# Substitutions in a nanobody against YhbY

The target is the ribosome assembly RNA-binding protein YhbY: MITSKQRSFLKSLAHNLDPIVMIGKSGLTENIIKEMDICLETRELIKVKLQEGADLDPKETANIAAEKLGAEFVQAIGRKFVLYRYSKSQAKEGKQIVLPK

The starting nanobody, numbered sequentially along its chain: DVQLVESGGGSVQAGGSLRLSCAASGKTSDVLLYGWFRQAPGKEREGVAAGSSGGSVKYYADSVKGRFTVSLDNAENTVYLQMNSLKPEDTALYYCAATSVITSLRRWPTLFDYWGQGTQVTVSS

The predicted pose of the binder on its target:
């Protein structure tokens, strides 16, 4: 799991990210989980947006998604949340996010 | 599909405790949320407790908060409801439920896709 220092670093990286996964009124589904999985594998750090019609709490949704994906919950701000997961495939290409010690 | 089998129901005096079990089988890897519901005679089915499959998010009805605890054993695919300080008004048929889709988390949650047959809990005064 990540330390408080590493979490703060990830928050700073996420500040300028655009959301790449959208959750609508259909909610947290198997397809959305699969989409997040693919995005985490290629990007390690992703921002997710809960669209206006989604009746979901961002922090609770992020925690459920994180535990299902084996990812770290980084933060929730407004109707967006950020997840992090180390990607072995990105690391093999030298593209991994390098976390502070 | 997910199959759910409840057990652990029975009769107990007021103030007593019971632990319900729900054995889950089938495509349990897709489950996001497990829930416990109950239905007393002449009443509508009501939500009692729910927990995410990883255990990080839990919900309780106000009437059971502080007395009931939901938990999950991932190794055994078994969901538990620990019921303490039981009251006669807890008498009901208790159902285990599961869903692979979460559409609402703001209030007592979402529709559930899969249901067990129920186990009877009877609390006498």
């Amino acid at each position: 799991m990540i330390t408080s220092k590493q979490r703060s670093f990830l928050k700073s990286l996420a500040h300028n990210l655009d959301p790449i996964v959208m959750i609508g009124k259909s909610g947290l589904t198997e397809n959305i989980i699969k989409e997040m999985d693919i995005c985490l594998e290629t990007r390690e750090l992703i921002k997710v947006k809960l669209q206006e019609g989604a009746d979901l709490d961002p922090k609770e949704t992020a925690n459920i998604a994180a535990e299902k994906l084996g990812a770290e919950f980084v933060q929730a701000i407004g109707r967006k949340f950020v997840l992090y997961r180390y990607s072995k495939s990105q690391a093999k290409e030298g593209k991994q996010i390098v976390l502070p010690k | 599909d997910v199959q759910l089998v409840e057990s652990g129901g029975g009769s107990v005096q007021a103030g007593g405790s019971l632990r319900l079990s729900c054995a889950a089988s089938g495509k349990t890897s897709d489950v996001l949320l497990y829930g416990w519901f109950r239905q007393a005679p002449g009443k509508e089915r009501e939500g009692v407790a729910a927990g995410s499959s990883g255990g990080s998010v839990k919900y309780y009805a106000d009437s059971v908060k502080g007395r009931f605890t939901v938990s999950l054993d991932n190794a055994e695919n078994t969901v538990y409801l620990q019921m303490n300080s039981l009251k006669p008004e807890d008498t009901a048929l208790y159902y285990c439920a599961a869903t692979s889709v979460i559409t609402s988390l703001r209030r007592w949650p979402t529709l559930f896709d899969y249901w067990g047959q129920g186990t009877q809990v009877t609390v006498s005064s």

All structures and binding outcomes here are computed predictions, not experimental measurements.

## Around target Ile64 and Lys68

Problem. Binder Ser53 in CDR2 only grazes target Glu67 and Lys68. How does tyrosine in place of Ser53 affect affinity?

Solution. Predicted affinity increases, and this variant becomes the working design. Tyr53 rests against target Lys68, probably covering its hydrocarbon stem as serine cannot, although CDR3 loses two contacts with target Asp55.

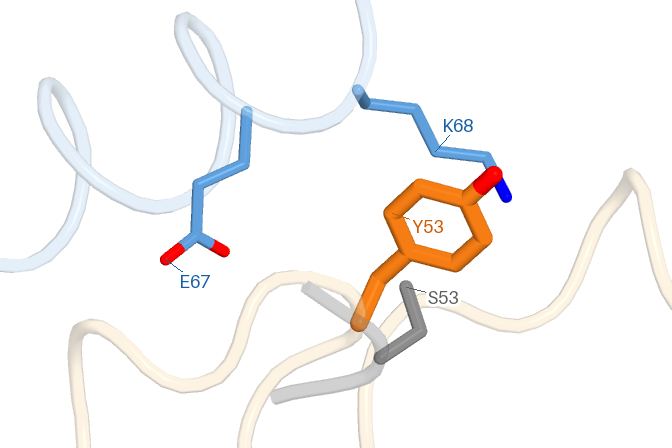
Tyrosine (orange) in place of Ser53 (gray), with target Glu67 and Lys68 (blue). Each close-up shows one of several predicted models, with close polar atoms joined by dashes; a bond that most other predictions lack is treated as absent in the text.

Problem. Binder Leu32 (CDR1) contacts target Leu28 and Lys68, Ser56 (CDR2) hydrogen-bonds to target Glu67, and Leu105 (CDR3) lies against target Leu56, Glu60 and Ile64. Do aspartate in place of Leu32, glycine in place of Ser56 and serine in place of Leu105 together hurt binding?

Solution. Yes, predicted binding suffers greatly, and no reliable pose emerges. Losing two hydrophobic side chains is a plausible cause, though no substitution is isolated.

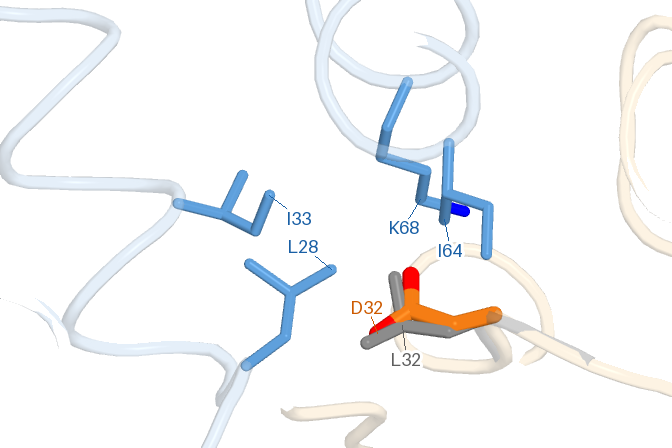
Aspartate in place of Leu32, overlaid on the earlier pose, with target Leu28, Ile33, Ile64 and Lys68.

Problem. Binder Ile102 in CDR3 packs against target Leu28 and Ile64 and shares a backbone hydrogen bond with the former. Does valine in place of Ile102 make a weaker binder?

Solution. It is predicted to be about equivalent, and Ile102 stays. Valine loses the packing but keeps the backbone bond, which may matter more here.

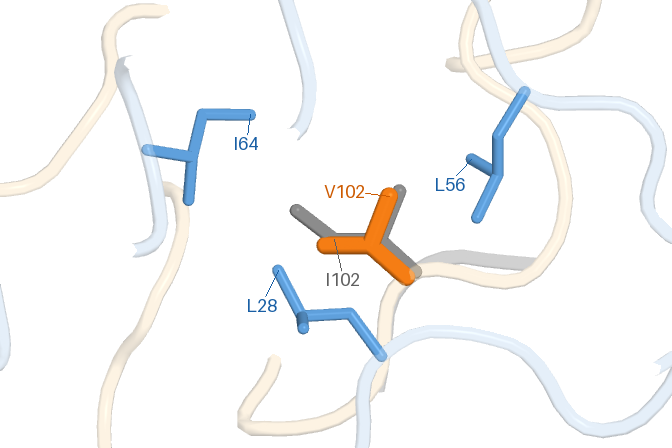
Valine in place of Ile102, with target Leu28, Leu56 and Ile64.

Problem. Binder Val57 in CDR2 sits against target Glu60 and Ile64. What does leucine in place of Val57 do to affinity?

Solution. Modelled affinity increases, and Leu57 joins the working design. It touches the same residues, so its longer hydrophobic side chain may simply fit this helix better.

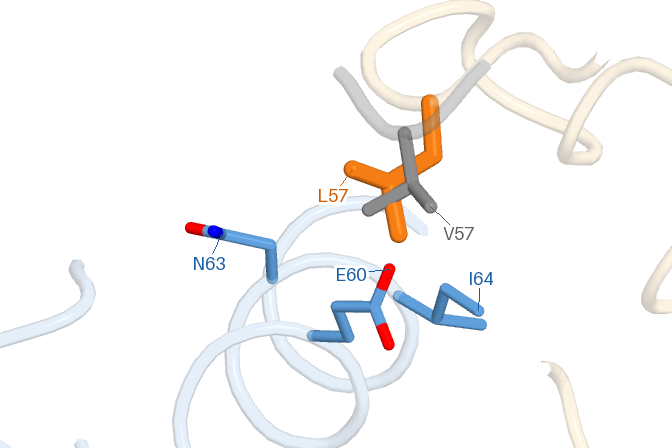
Leucine in place of Val57, with target Glu60, Asn63 and Ile64.

Problem. The backbone of binder Gly54 in CDR2 hydrogen-bonds to target Glu67. Does glutamate in place of Gly54 hurt binding?

Solution. Yes, computed binding suffers badly, leaving the pose uncertain. This position may have no room for a side chain, and charge repulsion could add to the cost.

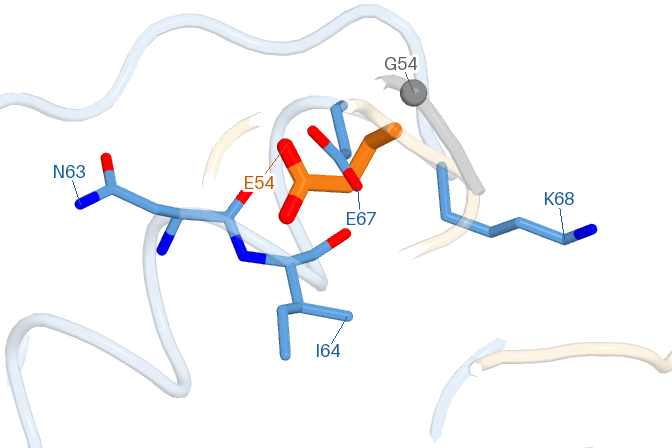
Glutamate in place of Gly54, overlaid on the earlier pose, with target Asn63, Ile64, Glu67 and Lys68.

## CDR3 and the target's loops

Problem. Binder Ser104 touches target Asp55 and hydrogen-bonds to it. Does valine in place of Ser104 weaken the binder?

Solution. Yes, it is predicted to be weaker, despite new contacts elsewhere. Valine still touches target Asp55 but has no hydroxyl for the hydrogen bond, which likely explains the loss.

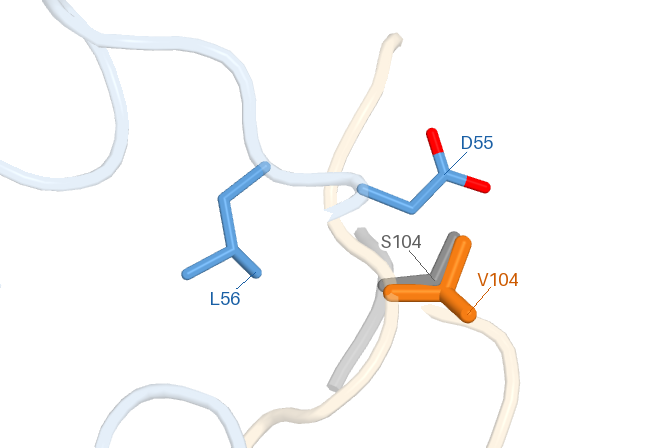
Valine in place of Ser104, with target Asp55 and Leu56.

Problem. Binder Leu105 nestles against target Leu56, Glu60 and Ile64. How does phenylalanine in place of Leu105 affect affinity?

Solution. Predicted affinity decreases sharply. The ring meets the same residues, so the contacts do not explain the drop; its rigid shape may fit poorly.

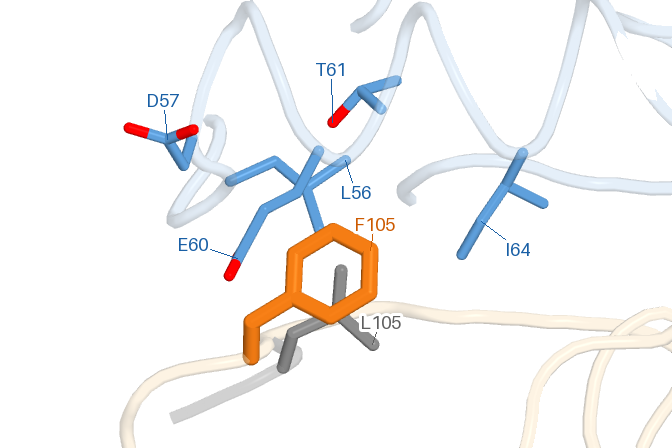
Phenylalanine in place of Leu105, with target Leu56, Asp57, Glu60, Thr61 and Ile64.

Problem. Binder Ser100 and Thr103 skim the target near Thr29 and Ser26 respectively, while binder Leu105 packs against the patch around target Ile64. Do histidine in place of Ser100, asparagine in place of Thr103 and arginine in place of Leu105 hurt binding?

Solution. Yes, modelled binding suffers greatly. His100 and Asn103 remain marginal, Arg105 finds no stable partner, and binder Val31 and Tyr53 lose contacts with target Lys68. A charge at the leucine's hydrophobic site is a likely but unproven cause.

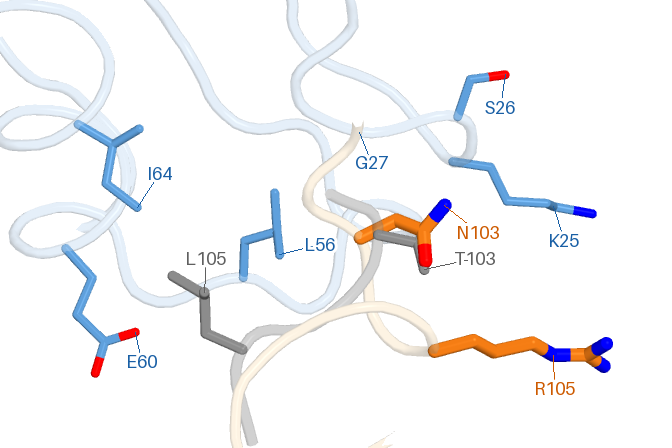
Asparagine in place of Thr103 and arginine in place of Leu105, with target Lys25, Ser26, Gly27, Leu56, Glu60 and Ile64.

## CDR2 and the helix bearing target Glu67

Problem. Binder Gly55 lightly brushes target Glu67. Does threonine in place of Gly55 make a weaker binder?

Solution. Yes, a far weaker one is predicted. Thr55 packs against target Glu67, but binder Ser52 and Ser56 each lose a hydrogen bond to that residue, suggesting that the side chain displaces the loop.

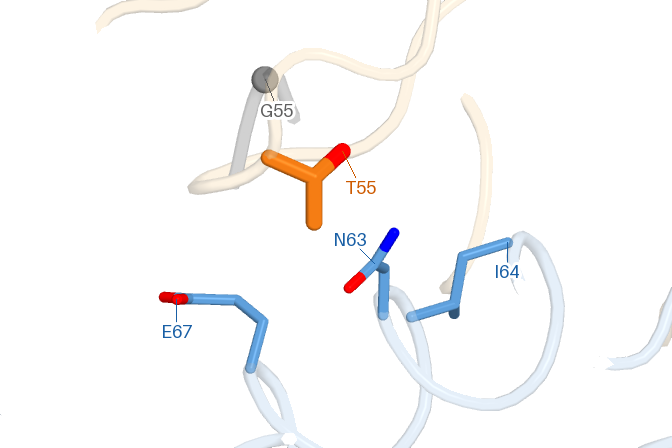
Threonine in place of Gly55, the old binder overlaid on the new pose, with target Asn63, Ile64 and Glu67.

Problem. Binder Thr28 (CDR1) grazes target Lys68, Leu57 contacts target Glu60 and Ile64, and Thr103 skims the target's loops. How do aspartate in place of Thr28, asparagine in place of Leu57 and glutamate in place of Thr103 affect affinity?

Solution. Computed affinity falls steeply, with no dependable pose. Lost hydrophobic packing and added negative charge near an acid-rich surface could both contribute.

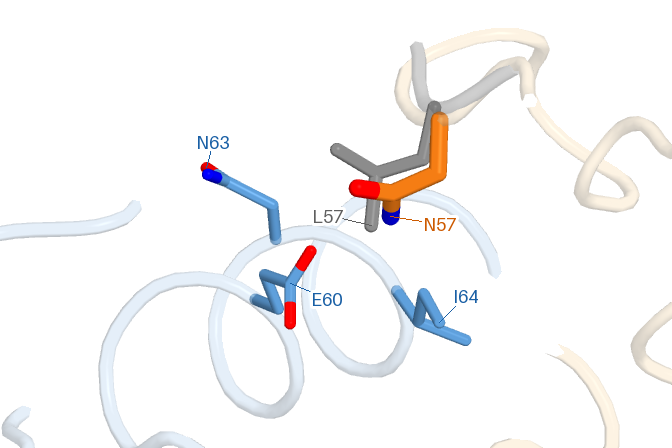
Asparagine in place of Leu57, overlaid on the earlier pose, with target Glu60, Asn63 and Ile64.

Problem. Binder Gly54 engages target Glu67 through its backbone. Does serine in place of Gly54 hurt binding?

Solution. Yes, predicted binding suffers severely. Serine keeps the backbone bond and adds packing and another hydrogen bond to target Glu67, so the contacts offer no explanation. Since glutamate also fares badly, the loop may need glycine's backbone freedom.

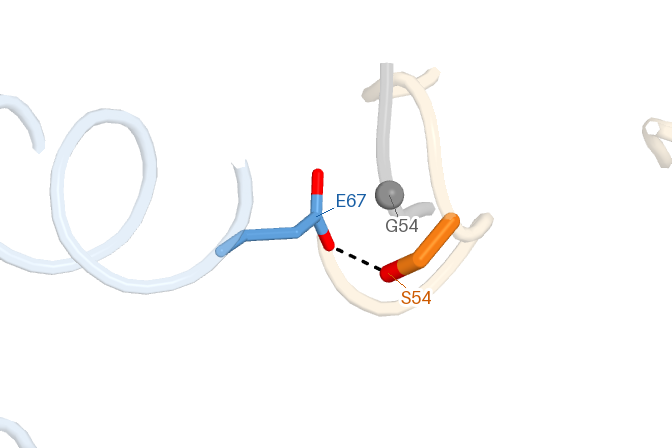
Serine in place of Gly54, with target Glu67.

Problem. Binder Ser56 hydrogen-bonds to target Glu67 through both backbone and side chain. Does aspartate in place of Ser56 weaken the binder?

Solution. Yes, it is expected to be much weaker. The backbone bond survives, but a negative charge replaces the hydroxyl and probably repels target Glu67.

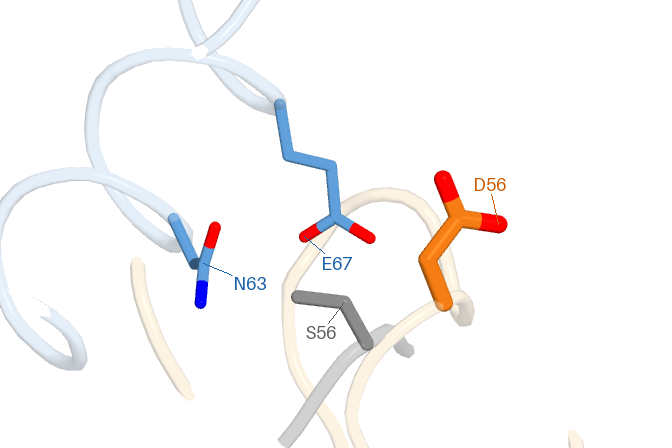
Aspartate in place of Ser56, with target Asn63 and Glu67.

## The CDRs across the target's helices

Problem. Binder Asp30 (CDR1) lies against the like-charged target Glu30. In CDR3, Ser100 grazes target Leu28, Thr29 and Glu30, and Arg107 forms a salt bridge with target Asp55. How do phenylalanine in place of Asp30, lysine in place of Ser100 and asparagine in place of Arg107 affect affinity?

Solution. Predicted affinity increases, and all three enter the working design. Phe30 packs against target Glu30, Ile33 and Lys34, and binder Leu32 now reaches target Ile33 and Ile64. Lys100 stays peripheral, and Asn107 makes no lasting contact. Trading repulsion for packing may outweigh the lost salt bridge, but no single substitution can be credited.

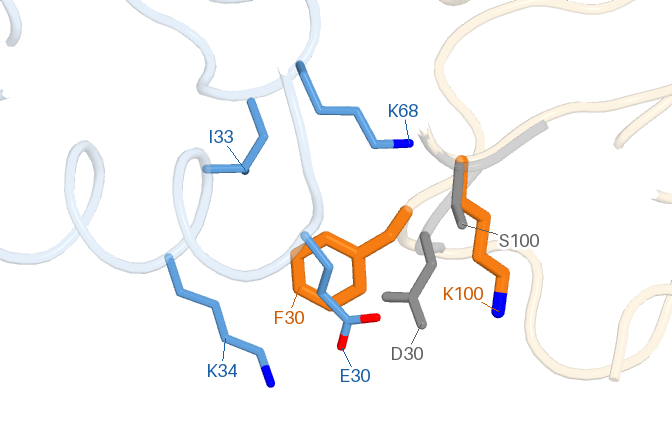
Phenylalanine in place of Asp30 and lysine in place of Ser100, with target Glu30, Ile33, Lys34 and Lys68.

Problem. Binder Gly55 is just within reach of target Glu67. Does lysine in place of Gly55 hurt binding?

Solution. Yes, modelled binding suffers. Lysine forms no salt bridge, and binder Ser52 loses its hydrogen bond to target Glu67. As with threonine, a side chain here seems to disturb the loop.

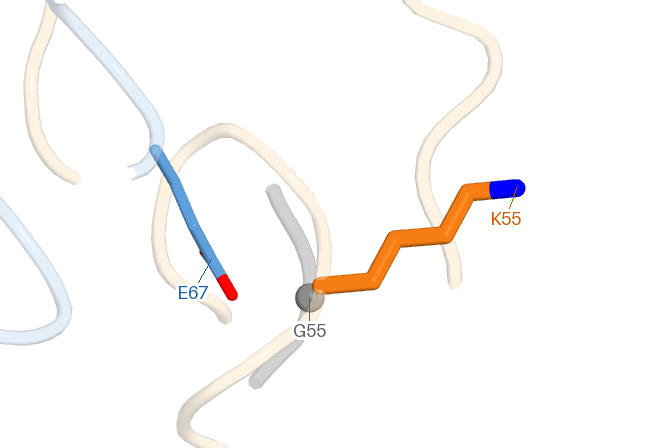
Lysine in place of Gly55, with target Glu67.

Problem. Binder Leu105 now rests on target Glu60 and Ile64. Does tryptophan in place of Leu105 make a weaker binder?

Solution. Yes, far weaker in the prediction. Tryptophan keeps both contacts and adds target Leu56, so lost contacts are not the explanation. Like phenylalanine, it may be too bulky.

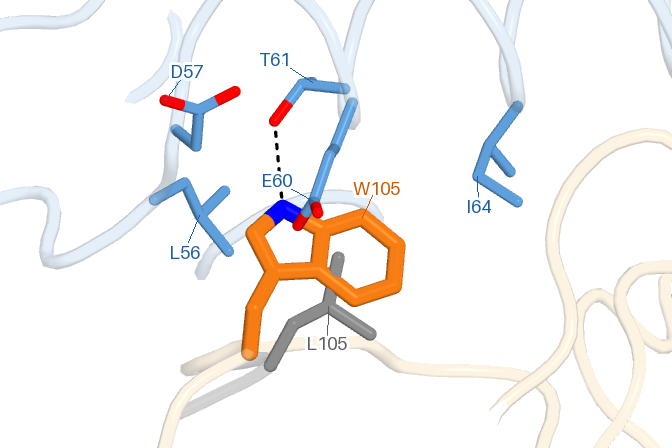
Tryptophan in place of Leu105, with target Leu56, Asp57, Glu60, Thr61 and Ile64.

Problem. Binder Ser56 and Ser104 hydrogen-bond to target Glu67 and Asp55 respectively, and binder Leu105 contacts target Glu60 and Ile64. What do aspartate in place of each serine and phenylalanine in place of Leu105 do to affinity?

Solution. Computed affinity decreases greatly, and the binder cannot be placed with confidence. Asp56 and Phe105 each fare badly alone, and Asp104 probably adds repulsion from target Asp55.

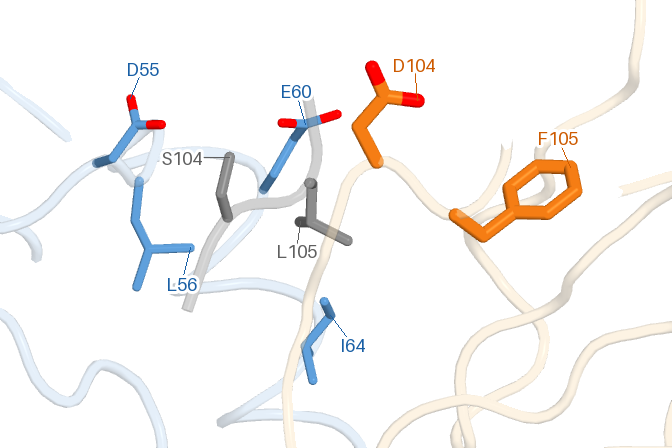
Aspartate in place of Ser104 and phenylalanine in place of Leu105, overlaid on the earlier pose, with target Asp55, Leu56, Glu60 and Ile64.

Problem. Binder Leu32 spans target Leu28, Ile33, Ile64 and Lys68. Does valine in place of Leu32 hurt binding?

Solution. Yes, predicted binding suffers. Valine retains target Ile64 and Lys68 but appears too short to reach the other two.

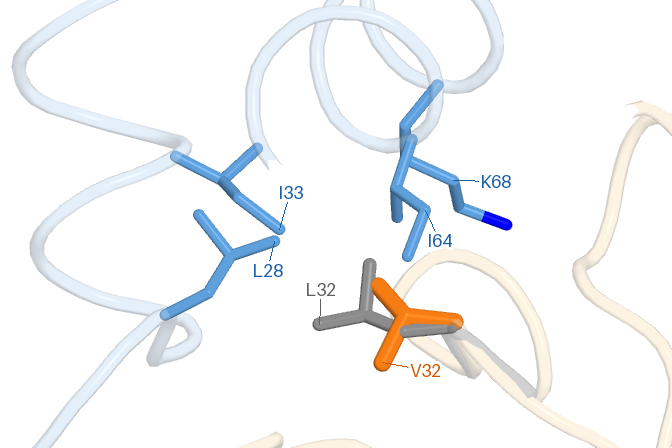
Valine in place of Leu32, with target Leu28, Ile33, Ile64 and Lys68.

## The whole interface

The best design carries Phe30, Tyr53, Leu57, Lys100 and Asn107. It is predicted to bind far better than the starting nanobody, with a confidently modelled interface.

Its sequence: DVQLVESGGGSVQAGGSLRLSCAASGKTSFVLLYGWFRQAPGKEREGVAAGSYGGSLKYYADSVKGRFTVSLDNAENTVYLQMNSLKPEDTALYYCAATKVITSLRNWPTLFDYWGQGTQVTVSS

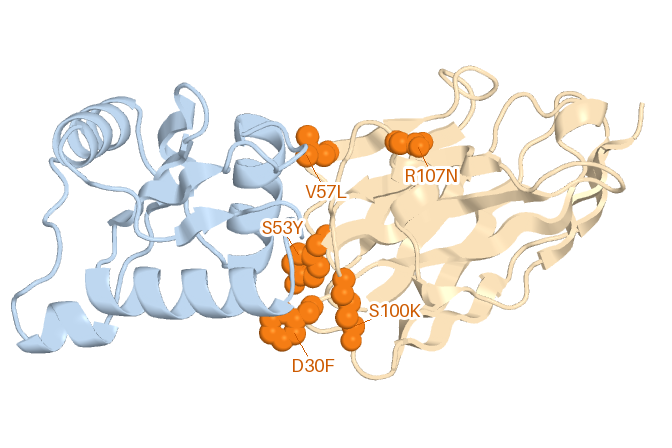
The final complex, with the target pale blue, the binder pale orange and the substituted side chains as orange spheres.

The predictions favor a binder that surrounds target Ile64 with aliphatic side chains: leucine at 32, 57 and 105, and isoleucine at 102, where valine also preserves the backbone bond to target Leu28. Aromatic rings suit position 53, against target Lys68, and possibly 30, against target Ile33. Target Glu67 and Asp55 are best served by the hydroxyls of binder Ser56 and Ser104, with Ser52 and both glycines, 54 and 55, left in place.

In the binder, the predictions disfavor acids facing those target carboxylates, side chains at 54 or 55, a shorter residue at 32 and aromatic bulk at 105, even where a substitution adds contacts.